The target is a HicB family antitoxin from a type II toxin-antitoxin system of Acidobacteriota. Its site spans a helical face and neighboring strands and loops rich in acidic residues.

Target sequence: MNNLMNYKGFTAKIEFSADDNVFVGRLIGIDDIVMFEAETVEGLNNALQEAVDFHIEVCAKTGKKVKKSYSGKLLFRLPDKLHAAIAEAAARHGKSINEWGREIFETAVKK

Starting antibody Fv: VH: QVQLVQSGAEVKKPGASVKVSCKAFGYTFTDYGIHWVRQAPGQGLEWVGWITIRSGRTNYAQKFQGRVTMTRDTSISTAYMELSRLRSDDTAVYYCARDDLIKRKLDIWGQGTMVTVSS VL: DIQMTQSPSSVSASVGDRVTIACRASESVDSGLNWYQQRPGKAPQLLIYAIVFLQSGVPSRFSGSGSGTDFTLTINSLQPEDFATYYCQQSYSETWTFGGGTKLEIK

Co-folded model of the target and the binder:
């Protein structure tokens, strides 16, 4: 189960605040800070759409390039031993780290 | 039709507390935030803090941390600001203003509440 | 806190003039820059939000520009009702701040 919502190529991470009894959303994978709140799934969807649409409008009016949440590139900071183990495992499967890692991620996101 | 209506003027002595109310009309109160902004006589605008109505989360300017409490009662669409340990330099008009949580703008303001602190 | 510095602190102008008011932030506020008008004895009113967007009901003679730390409010062809105090305000950080204000007076 993931806590992500998508709209127009942007992704928001959703968290529930039990203390405040609300959902809080934040766009991820972009430099700008864009956040929103709602009590319901419908409210979250509406808030996400409004936040993204406004962000796009601001970029257009100010001449700022619209950047979407995901480029398809990931950077990990790993312990040296784990990095070596990943490289060895990929080699045992006859694959590059990228190819083997992508297959692992594909399996993991299907859960 | 959309408006914020604040409680009446207050006269207080140093060391006392004041609680100003801000009642919302004509919109869904829980969809917005309420900010408090004050203005001493002849001076500029000073941000005091804000509250998200749905969650009740607050954030205060450093200057007021520890002396201000912002609350709301969603059943009567009313926000409150309580300022304690009043000093003469707290004499000001206190405004509430509505925050569009997406566009982050103060688009509707209350009429202001004069708080006078004098011995 | 992000410091907002307005200049000039006051300006005298005539009806029909073009006036610019500057606002500088001590650090980048991205697009989180708003402008308010306050007439004597009245509550402030929102003019412009997100640097460049005109609030509903605000005349088109008002415009905003700038980026990052340097922002400008422009009033084209001043009208009698425009003589007021103007404030910039950043909404970027967790703690909001206003500029010191610019009083626009009739010459």
């Amino acid at each position: 189960m993931n806590n992500l919502m998508n709209y127009k190529g942007f992704t928001a991470k959703i968290e529930f605040s039990a203390d405040d009894n609300v959902f809080v959303g934040r766009l991820i994978g972009i430099d700008d800070i864009v956040m929103f709140e709602a009590e319901t799934v419908e409210g979250l969807n509406n808030a996400l759409q409004e936040a993204v649409d406004f962000h796009i409008e601001v970029c257009a009016k100010t001449g700022k390039k619209v950047k979407k949440s995901y480029s398809g590139k990931l950077l990990f900071r790993l312990p040296d031993k784990l990095h070596a183990a990943i490289a060895e495992a990929a080699a045992r499967h006859g694959k590059s780290i990228n190819e083997w890692g992508r297959e692992i991620f594909e399996t993991a996101v299907k859960k | 039709q959309v408006q914020l209506v604040q409680s009446g003027a207050e006269v207080k002595k140093p060391g006392a507390s004041v609680k100003v109310s801000c009642k919302a009309f004509g919109y869904t109160f829980t969809d917005y935030g309420i900010h408090w902004v004050r203005q001493a006589p002849g001076q500029g605008l000073e941000w005091v803090g804000w509250i998200t109505i749905r969650s009740g989360r607050t954030n205060y300017a450093q200057k007021f941390q520890g002396r201000v409490t912002m609350t709301r009662d969603t059943s009567i669409s009313t926000a409150y600001m309580e300022l304690s340990r009043l000093r003469s330099d707290d004499t000001a008009v206190y405004y509430c203003a509505r925050d569009d949580l997406i566009k982050r703008k103060l688009d509707i303001w209350g009429q202001g509440t004069m708080v006078t602190v004098s011995s | 806190d992000i410091q907002m510095t307005q200049s000039p602190s006051s300006v005298s102008a005539s009806v029909g003039d073009r006036v610019t008011i500057a606002c500088r932030a001590s650090e980048s506020v991205d697009s989180g820059l708003n402008w308010y008008q306050q007439r004597p004895g009245k509550a402030p009113q929102l003019l412009i939000y997100a640097i460049v967007f005109l609030q509903s009901g605000v005349p088109s003679r008002f415009s905003g520009s700038g980026s990052g730390t340097d922002f400008t409010l422009t009033i084209n062809s001043l009208q009698p009702e425009d003589f007021a105090t103007y404030y910039c305000q950043q909404s970027y950080s967790e703690t909001w701040t206003f500029g010191g204000g610019t009083k626009l007076e009739i010459k």

Residues are numbered sequentially along each chain, not by an antibody scheme. At the start, CDR-H3 and CDR-L2 meet the helix around target F54, CDR-H2 reaches target D20, E37 and E39, and CDR-L1 lies near target D32. All structures and binding effects here are computed, and only experiments could confirm them.

## Variant 1: light D30G

The light D30G variant is a keeper, predicted to bind the target better. In CDR-L1, the aspartate forms a salt bridge with target K64 but also sits near the negative charge of target D32. Glycine only grazes both, and neighboring light S31 gains hydrogen bonds to target D32, including one through backbone. Relieving the repulsion probably outweighs losing the bridge. This variant becomes the parent sequence, on which further swaps are made.

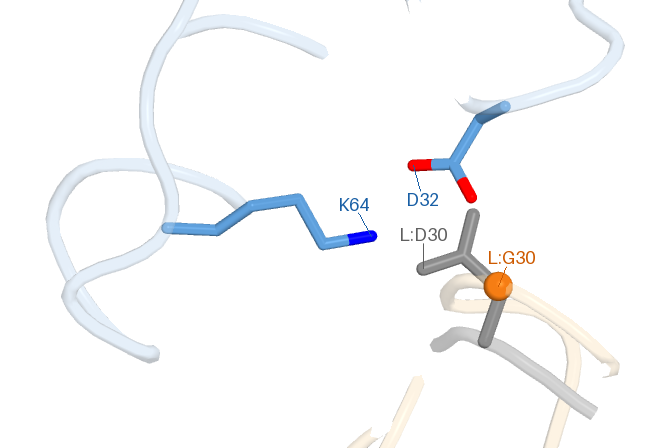
Light D30G is shown near target D32 and K64, with the old side chain gray, the new residue orange and target residues blue. Here and below, any dashes link polar atoms that lie close in one sampled model; the text counts only contacts that most of the models share.

## Variant 2: heavy L101I and K103R

Introducing heavy L101I and K103R is predicted to raise binding. In CDR-H3, arginine keeps the lysine's packing against target F54 and adds a salt bridge with target E50. Isoleucine brushes target M35, as leucine does, and also target E37. Elsewhere, light I51 settles against target T62. The new bridge is a plausible cause, but neither swap is tested alone. Both enter the parent sequence.

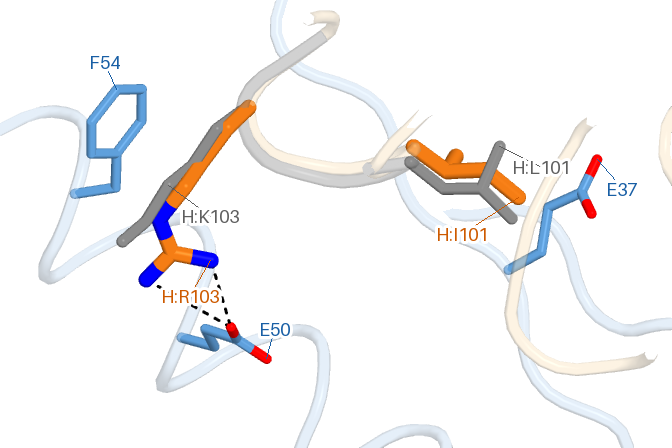
Heavy K103R and L101I are shown with target E37, E50 and F54.

## Variant 3: heavy R54W and I102F

Introduced together, heavy R54W and I102F severely compromise predicted affinity. In the parent, heavy R54 of CDR-H2 forms a salt bridge with target E39, while heavy I102 of CDR-H3 nestles against target F36, E50 and A51. The variant cannot be placed reliably on the target, so its contacts are unknown. Lost charge pairing, crowding by the rings, or both could be responsible.

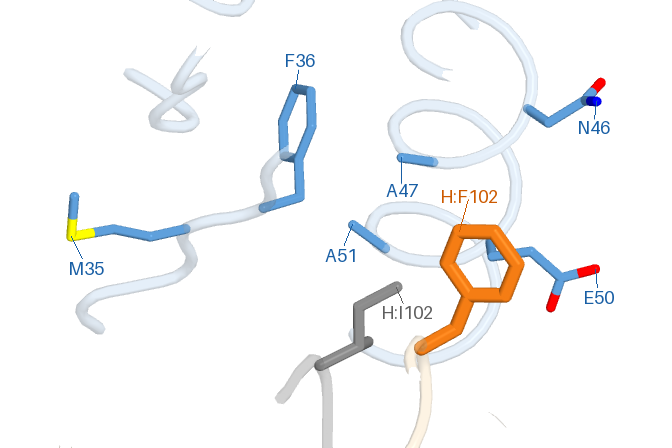
Heavy I102F is shown among target residues including F36, E50 and A51.

## Variant 4: heavy R103V

Consider heavy R103V. Relative to the parent sequence, modelled affinity is sharply lowered. Valine still touches target F54, but this short, neutral side chain cannot replace the arginine's salt bridge with target E50. Light F53 also loses its contact with target F54. A long, positive side chain here seems to supply both charge pairing and support for nearby packing.

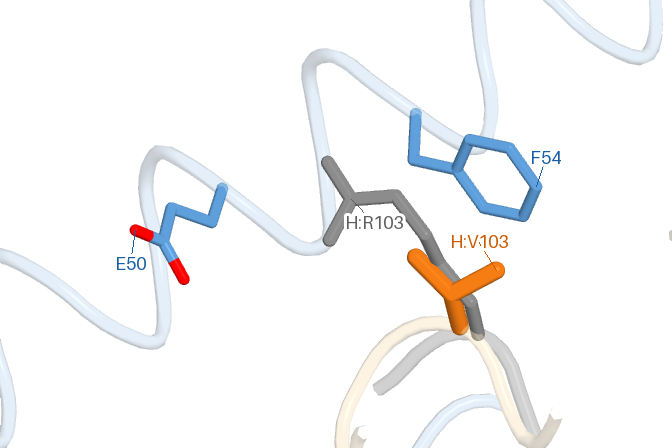
Heavy R103V is shown beside target E50 and F54.

## Variant 5: heavy S55H and light V52Y

Next to the parent sequence, the variant with heavy S55H and light V52Y is predicted to bind far worse. The serine in CDR-H2 only skims target D20 and V22, and the valine in CDR-L2 rests on target K61 and T62. No dependable bound structure emerges after the swaps. Both put rings in place of small side chains, so crowding is possible at either spot.

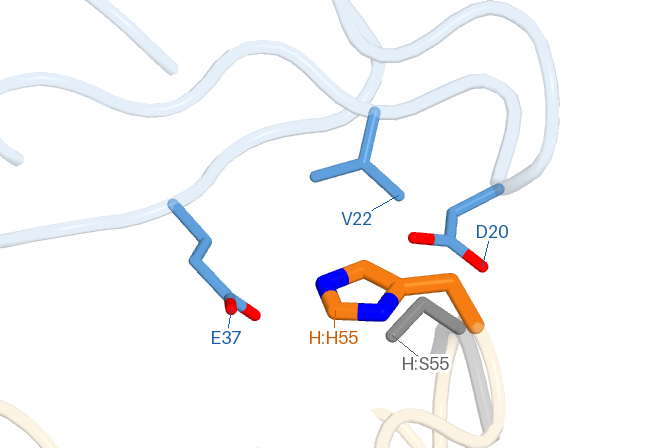
Heavy S55H is shown near target D20, V22 and E37, with the variant laid onto the parent's pose.

## Variant 6: heavy I102N and light F53N

The variant with heavy I102N and light F53N is one to drop, with far weaker computed binding. Heavy I102 normally contacts target F36, E50 and A51, and light F53 in CDR-L2 lies along target F54, E57, V58 and K61. The variant's placement is uncertain, but small, polar asparagines are probably poor substitutes for these nonpolar surfaces. The share of each swap is unknown.

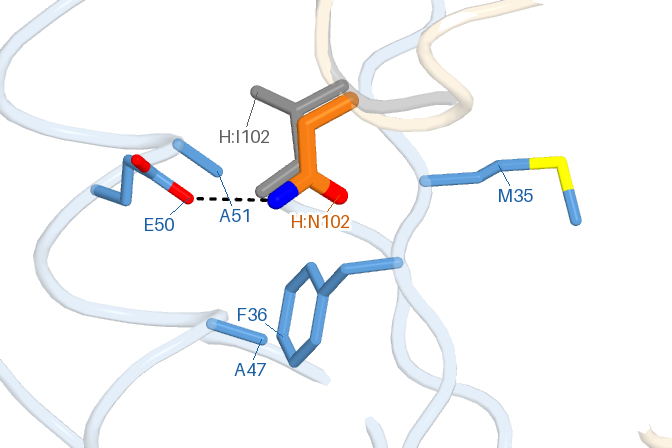
Heavy I102N is shown with target M35, F36, A47, E50 and A51.

## Variant 7: light E94D and T95S

Introducing light E94D and T95S is expected to leave binding essentially intact. Neither CDR-L3 position holds a lasting contact with the target, before or after. The swaps also preserve chemistry, each trimming one carbon while keeping an acid or a hydroxyl. The parent sequence stays as it is.

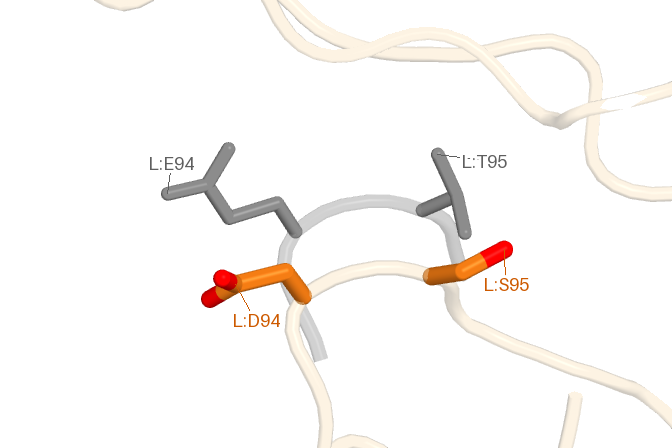
Light E94D and T95S are shown, with no target residue close enough to draw.

## Variant 8: light V52M and F53D

Placed in the binder, light V52M and F53D give a much poorer predicted affinity. Methionine keeps the valine's contacts with target K61 and T62. Aspartate gives up the ring's broad packing on the helix, forming a salt bridge with target K61 while approaching the like charge of target E57. Light Y92 gains contact with target D32. Ring loss and repulsion are the likelier causes, though the methionine cannot be cleared.

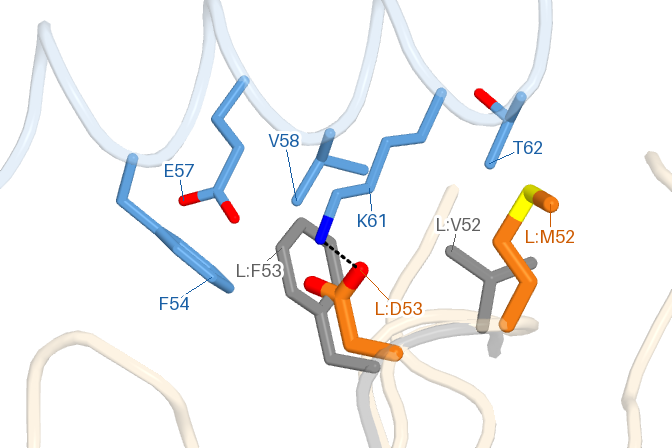
Light F53D and V52M are shown against target F54, E57, V58, K61 and T62.

## Variant 9: light T95S

Consider light T95S alone. Computed affinity is neither appreciably raised nor lowered. Threonine and serine both lack a steady target contact here, so the missing methyl group appears to matter little. The swap is not carried forward.

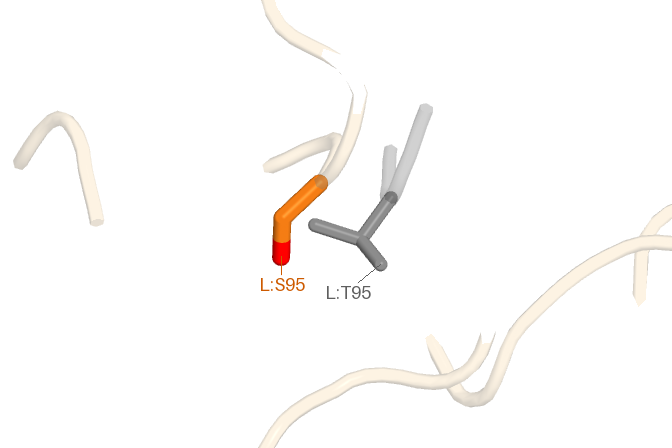
Light T95S is shown, with no target residue within drawing range.

## Variant 10: heavy S55Y

Compared with the parent sequence, heavy S55Y is predicted to bind worse. Where serine makes only glancing contact, tyrosine presses against target V22, E37 and E39. Heavy R57 also gains contact with target D20, and light S31 hydrogen-bonds to target K64. However, heavy R54 loses its packing and salt bridge with target E39, and light I51 leaves target T62. The new contacts apparently do not repay those they displace, so serine stays.

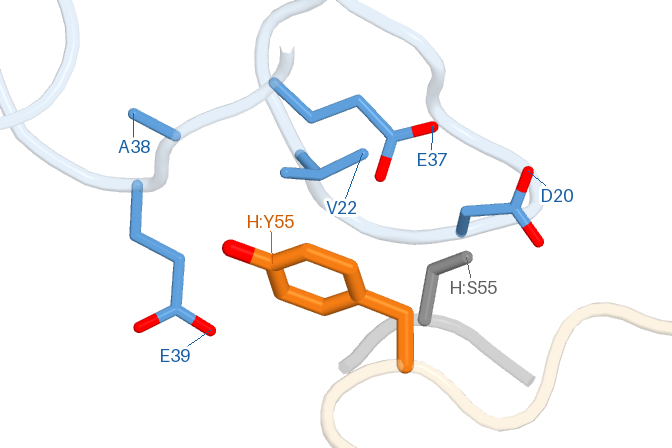
Heavy S55Y is shown with target D20, V22, E37, A38 and E39.

## Variant 11: heavy R57M and D99M

The variant with heavy R57M and D99M is worth keeping, with better predicted binding. Heavy R57 in CDR-H2 pairs with target E37 in the starting design, but in the current parent neither it nor heavy D99 in CDR-H3 steadily touches the target. Nor do the methionines. The effect looks indirect: heavy R54 gains a salt bridge with target E37, and heavy I101 now packs against that same glutamate. Both swaps join the parent sequence.

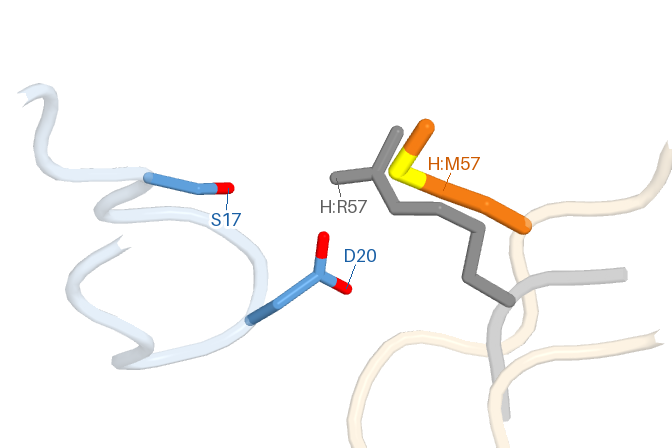
Heavy R57M is shown with target S17 and D20.

## Variant 12: heavy M57R

Introducing heavy M57R leaves modelled binding about the same. The restored arginine just brushes target V24, where methionine has no stable contact. This reversal suggests that heavy D99M accounts for the preceding gain, perhaps by removing a negative charge near an acidic surface or by reshaping CDR-H3. The parent sequence retains heavy M57.

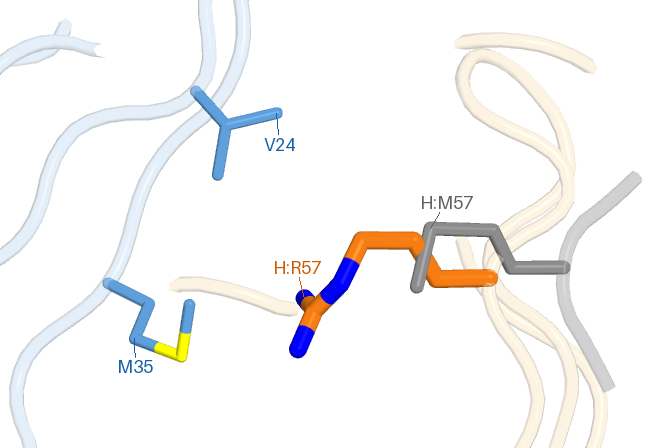
Heavy M57R is shown with target V24 and M35.

## Variant 13: heavy I102V

Introduced into the binder, heavy I102V compromises predicted affinity. Isoleucine reaches target F36, E50 and A51, whereas valine keeps only target A51. Both are branched and nonpolar, so the loss probably reflects reach: one carbon fewer leaves this spot between strand and helix underfilled.

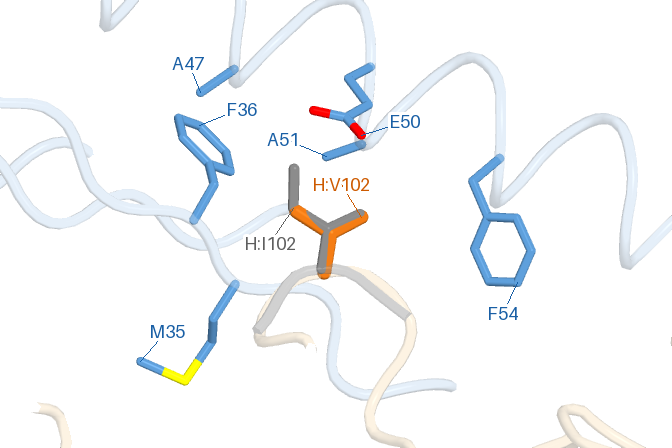
Heavy I102V is shown among target residues including F36, E50 and A51.

## Variant 14: heavy T30V and I101L

Take heavy T30V with I101L. Relative to the parent sequence, expected affinity is lowered. In CDR-H1, valine loses the threonine's faint contact with target E37. Leucine still packs against target E37, but neighboring heavy I102 loses target F36. Different branching may shift CDR-H3, although the two swaps cannot be separated here.

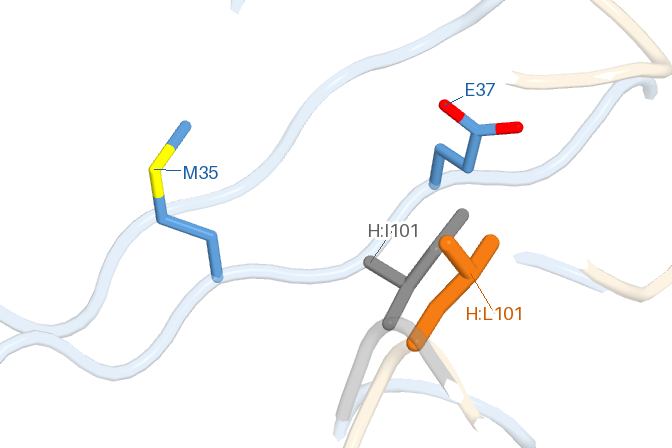
Heavy I101L is shown beside target M35 and E37.

## Variant 15: light F53Y

Next to the parent sequence, light F53Y is computed to bind worse. Tyrosine keeps the ring's contacts with target F54, E57, V58 and K61 and adds a hydrogen bond to the backbone of target E57. Elsewhere, heavy S55 trades packing on target D20 for a hydrogen bond to target E37, which heavy I101 releases. Heavy R104 gains contact with target I33, and light A50 with target V58. These contacts do not clearly explain the loss, though partly burying a hydroxyl may carry a cost.

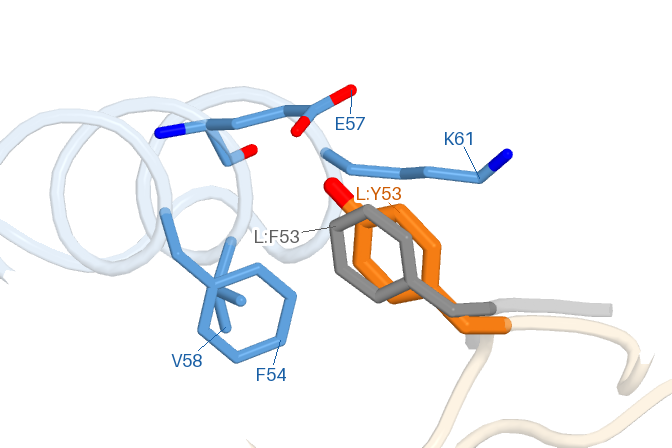
Light F53Y is shown against target F54, E57, V58 and K61.

## Variant 16: heavy S55F and light A50Y

The variant with heavy S55F and light A50Y is dropped, as it is predicted to bind far worse. Phenylalanine extends the serine's contact with target D20 to target S17, V22 and V24. In CDR-L2, tyrosine keeps the alanine's contact with target F54 and adds target V58, while light I51 loses target T62. Despite touching more of the target, the rings may strain the overall fit.

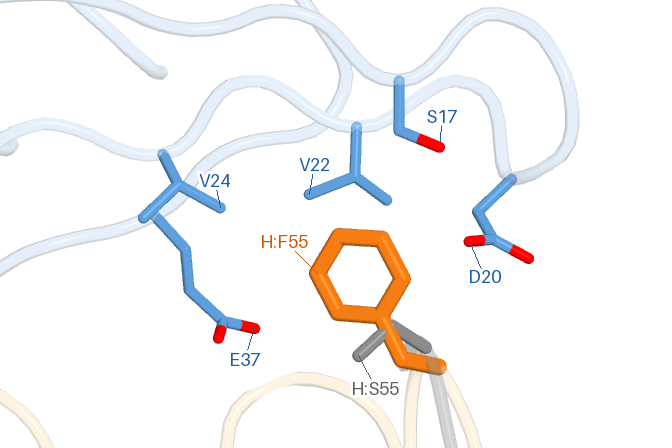
Heavy S55F is shown with target S17, D20, V22, V24 and E37.

## Variant 17: heavy S55R and I101R

Introducing heavy S55R and I101R is predicted to lower binding greatly. Heavy R55 keeps the serine's contact with target D20, adds a salt bridge to it and reaches target V22 and V24. Heavy R101 likewise adds a bridge to the existing packing on target E37. Yet heavy I102 loses target F36. Surface salt bridges compete with water and may not repay disturbed nonpolar packing. Neither swap is kept.

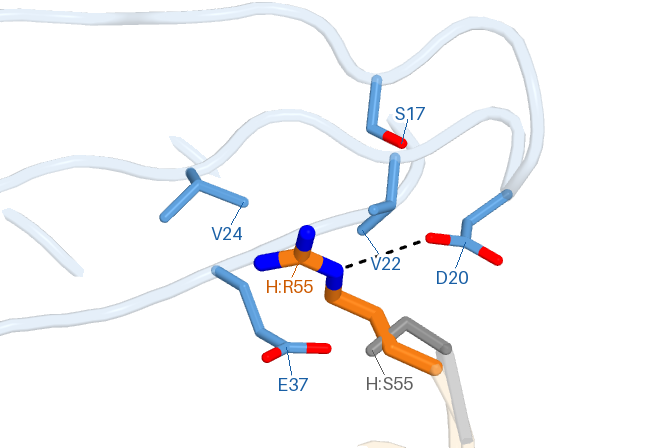
Heavy S55R is shown with target S17, D20, V22, V24 and E37.

## What the target wants

The best design is variant 11, predicted to bind far better than the start, with a confidently modelled interface. It carries light D30G and heavy R57M, D99M, L101I and K103R.

Final sequence: VH: QVQLVQSGAEVKKPGASVKVSCKAFGYTFTDYGIHWVRQAPGQGLEWVGWITIRSGMTNYAQKFQGRVTMTRDTSISTAYMELSRLRSDDTAVYYCARMDIIRRKLDIWGQGTMVTVSS VL: DIQMTQSPSSVSASVGDRVTIACRASESVGSGLNWYQQRPGKAPQLLIYAIVFLQSGVPSRFSGSGSGTDFTLTINSLQPEDFATYYCQQSYSETWTFGGGTKLEIK

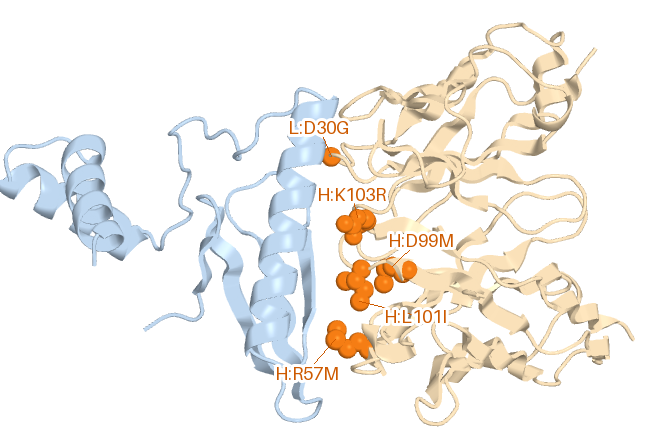
The whole final complex is shown with the target pale blue, the binder pale orange and the side chains that differ from the start as orange spheres.

Along the target helix, the predictions favor closely fitted nonpolar side chains: isoleucine at heavy 102 and phenylalanine at light 53, where even valine and tyrosine, respectively, fall short. Light Y49, A50, I51 and V52 complete that surface. Around it, they favor arginine at heavy 103 for target E50 and at heavy 54 for target E37 and E39, with heavy I101 resting on target E37.

They also favor shedding certain acids, with glycine at light 30 near target D32 and, by inference, methionine at heavy 99. Heavy 57 and light 94 and 95 tolerate the swaps tried.

Heavy 55 is best left small, since every variant enlarging it has weaker predicted binding, though only tyrosine is tested alone. Paired swaps similarly caution against rings at light 50 and 52 and small polar residues at heavy 102 and light 53. Above all, the predictions disfavor adding bulk or salt bridges at the expense of contacts that already fit.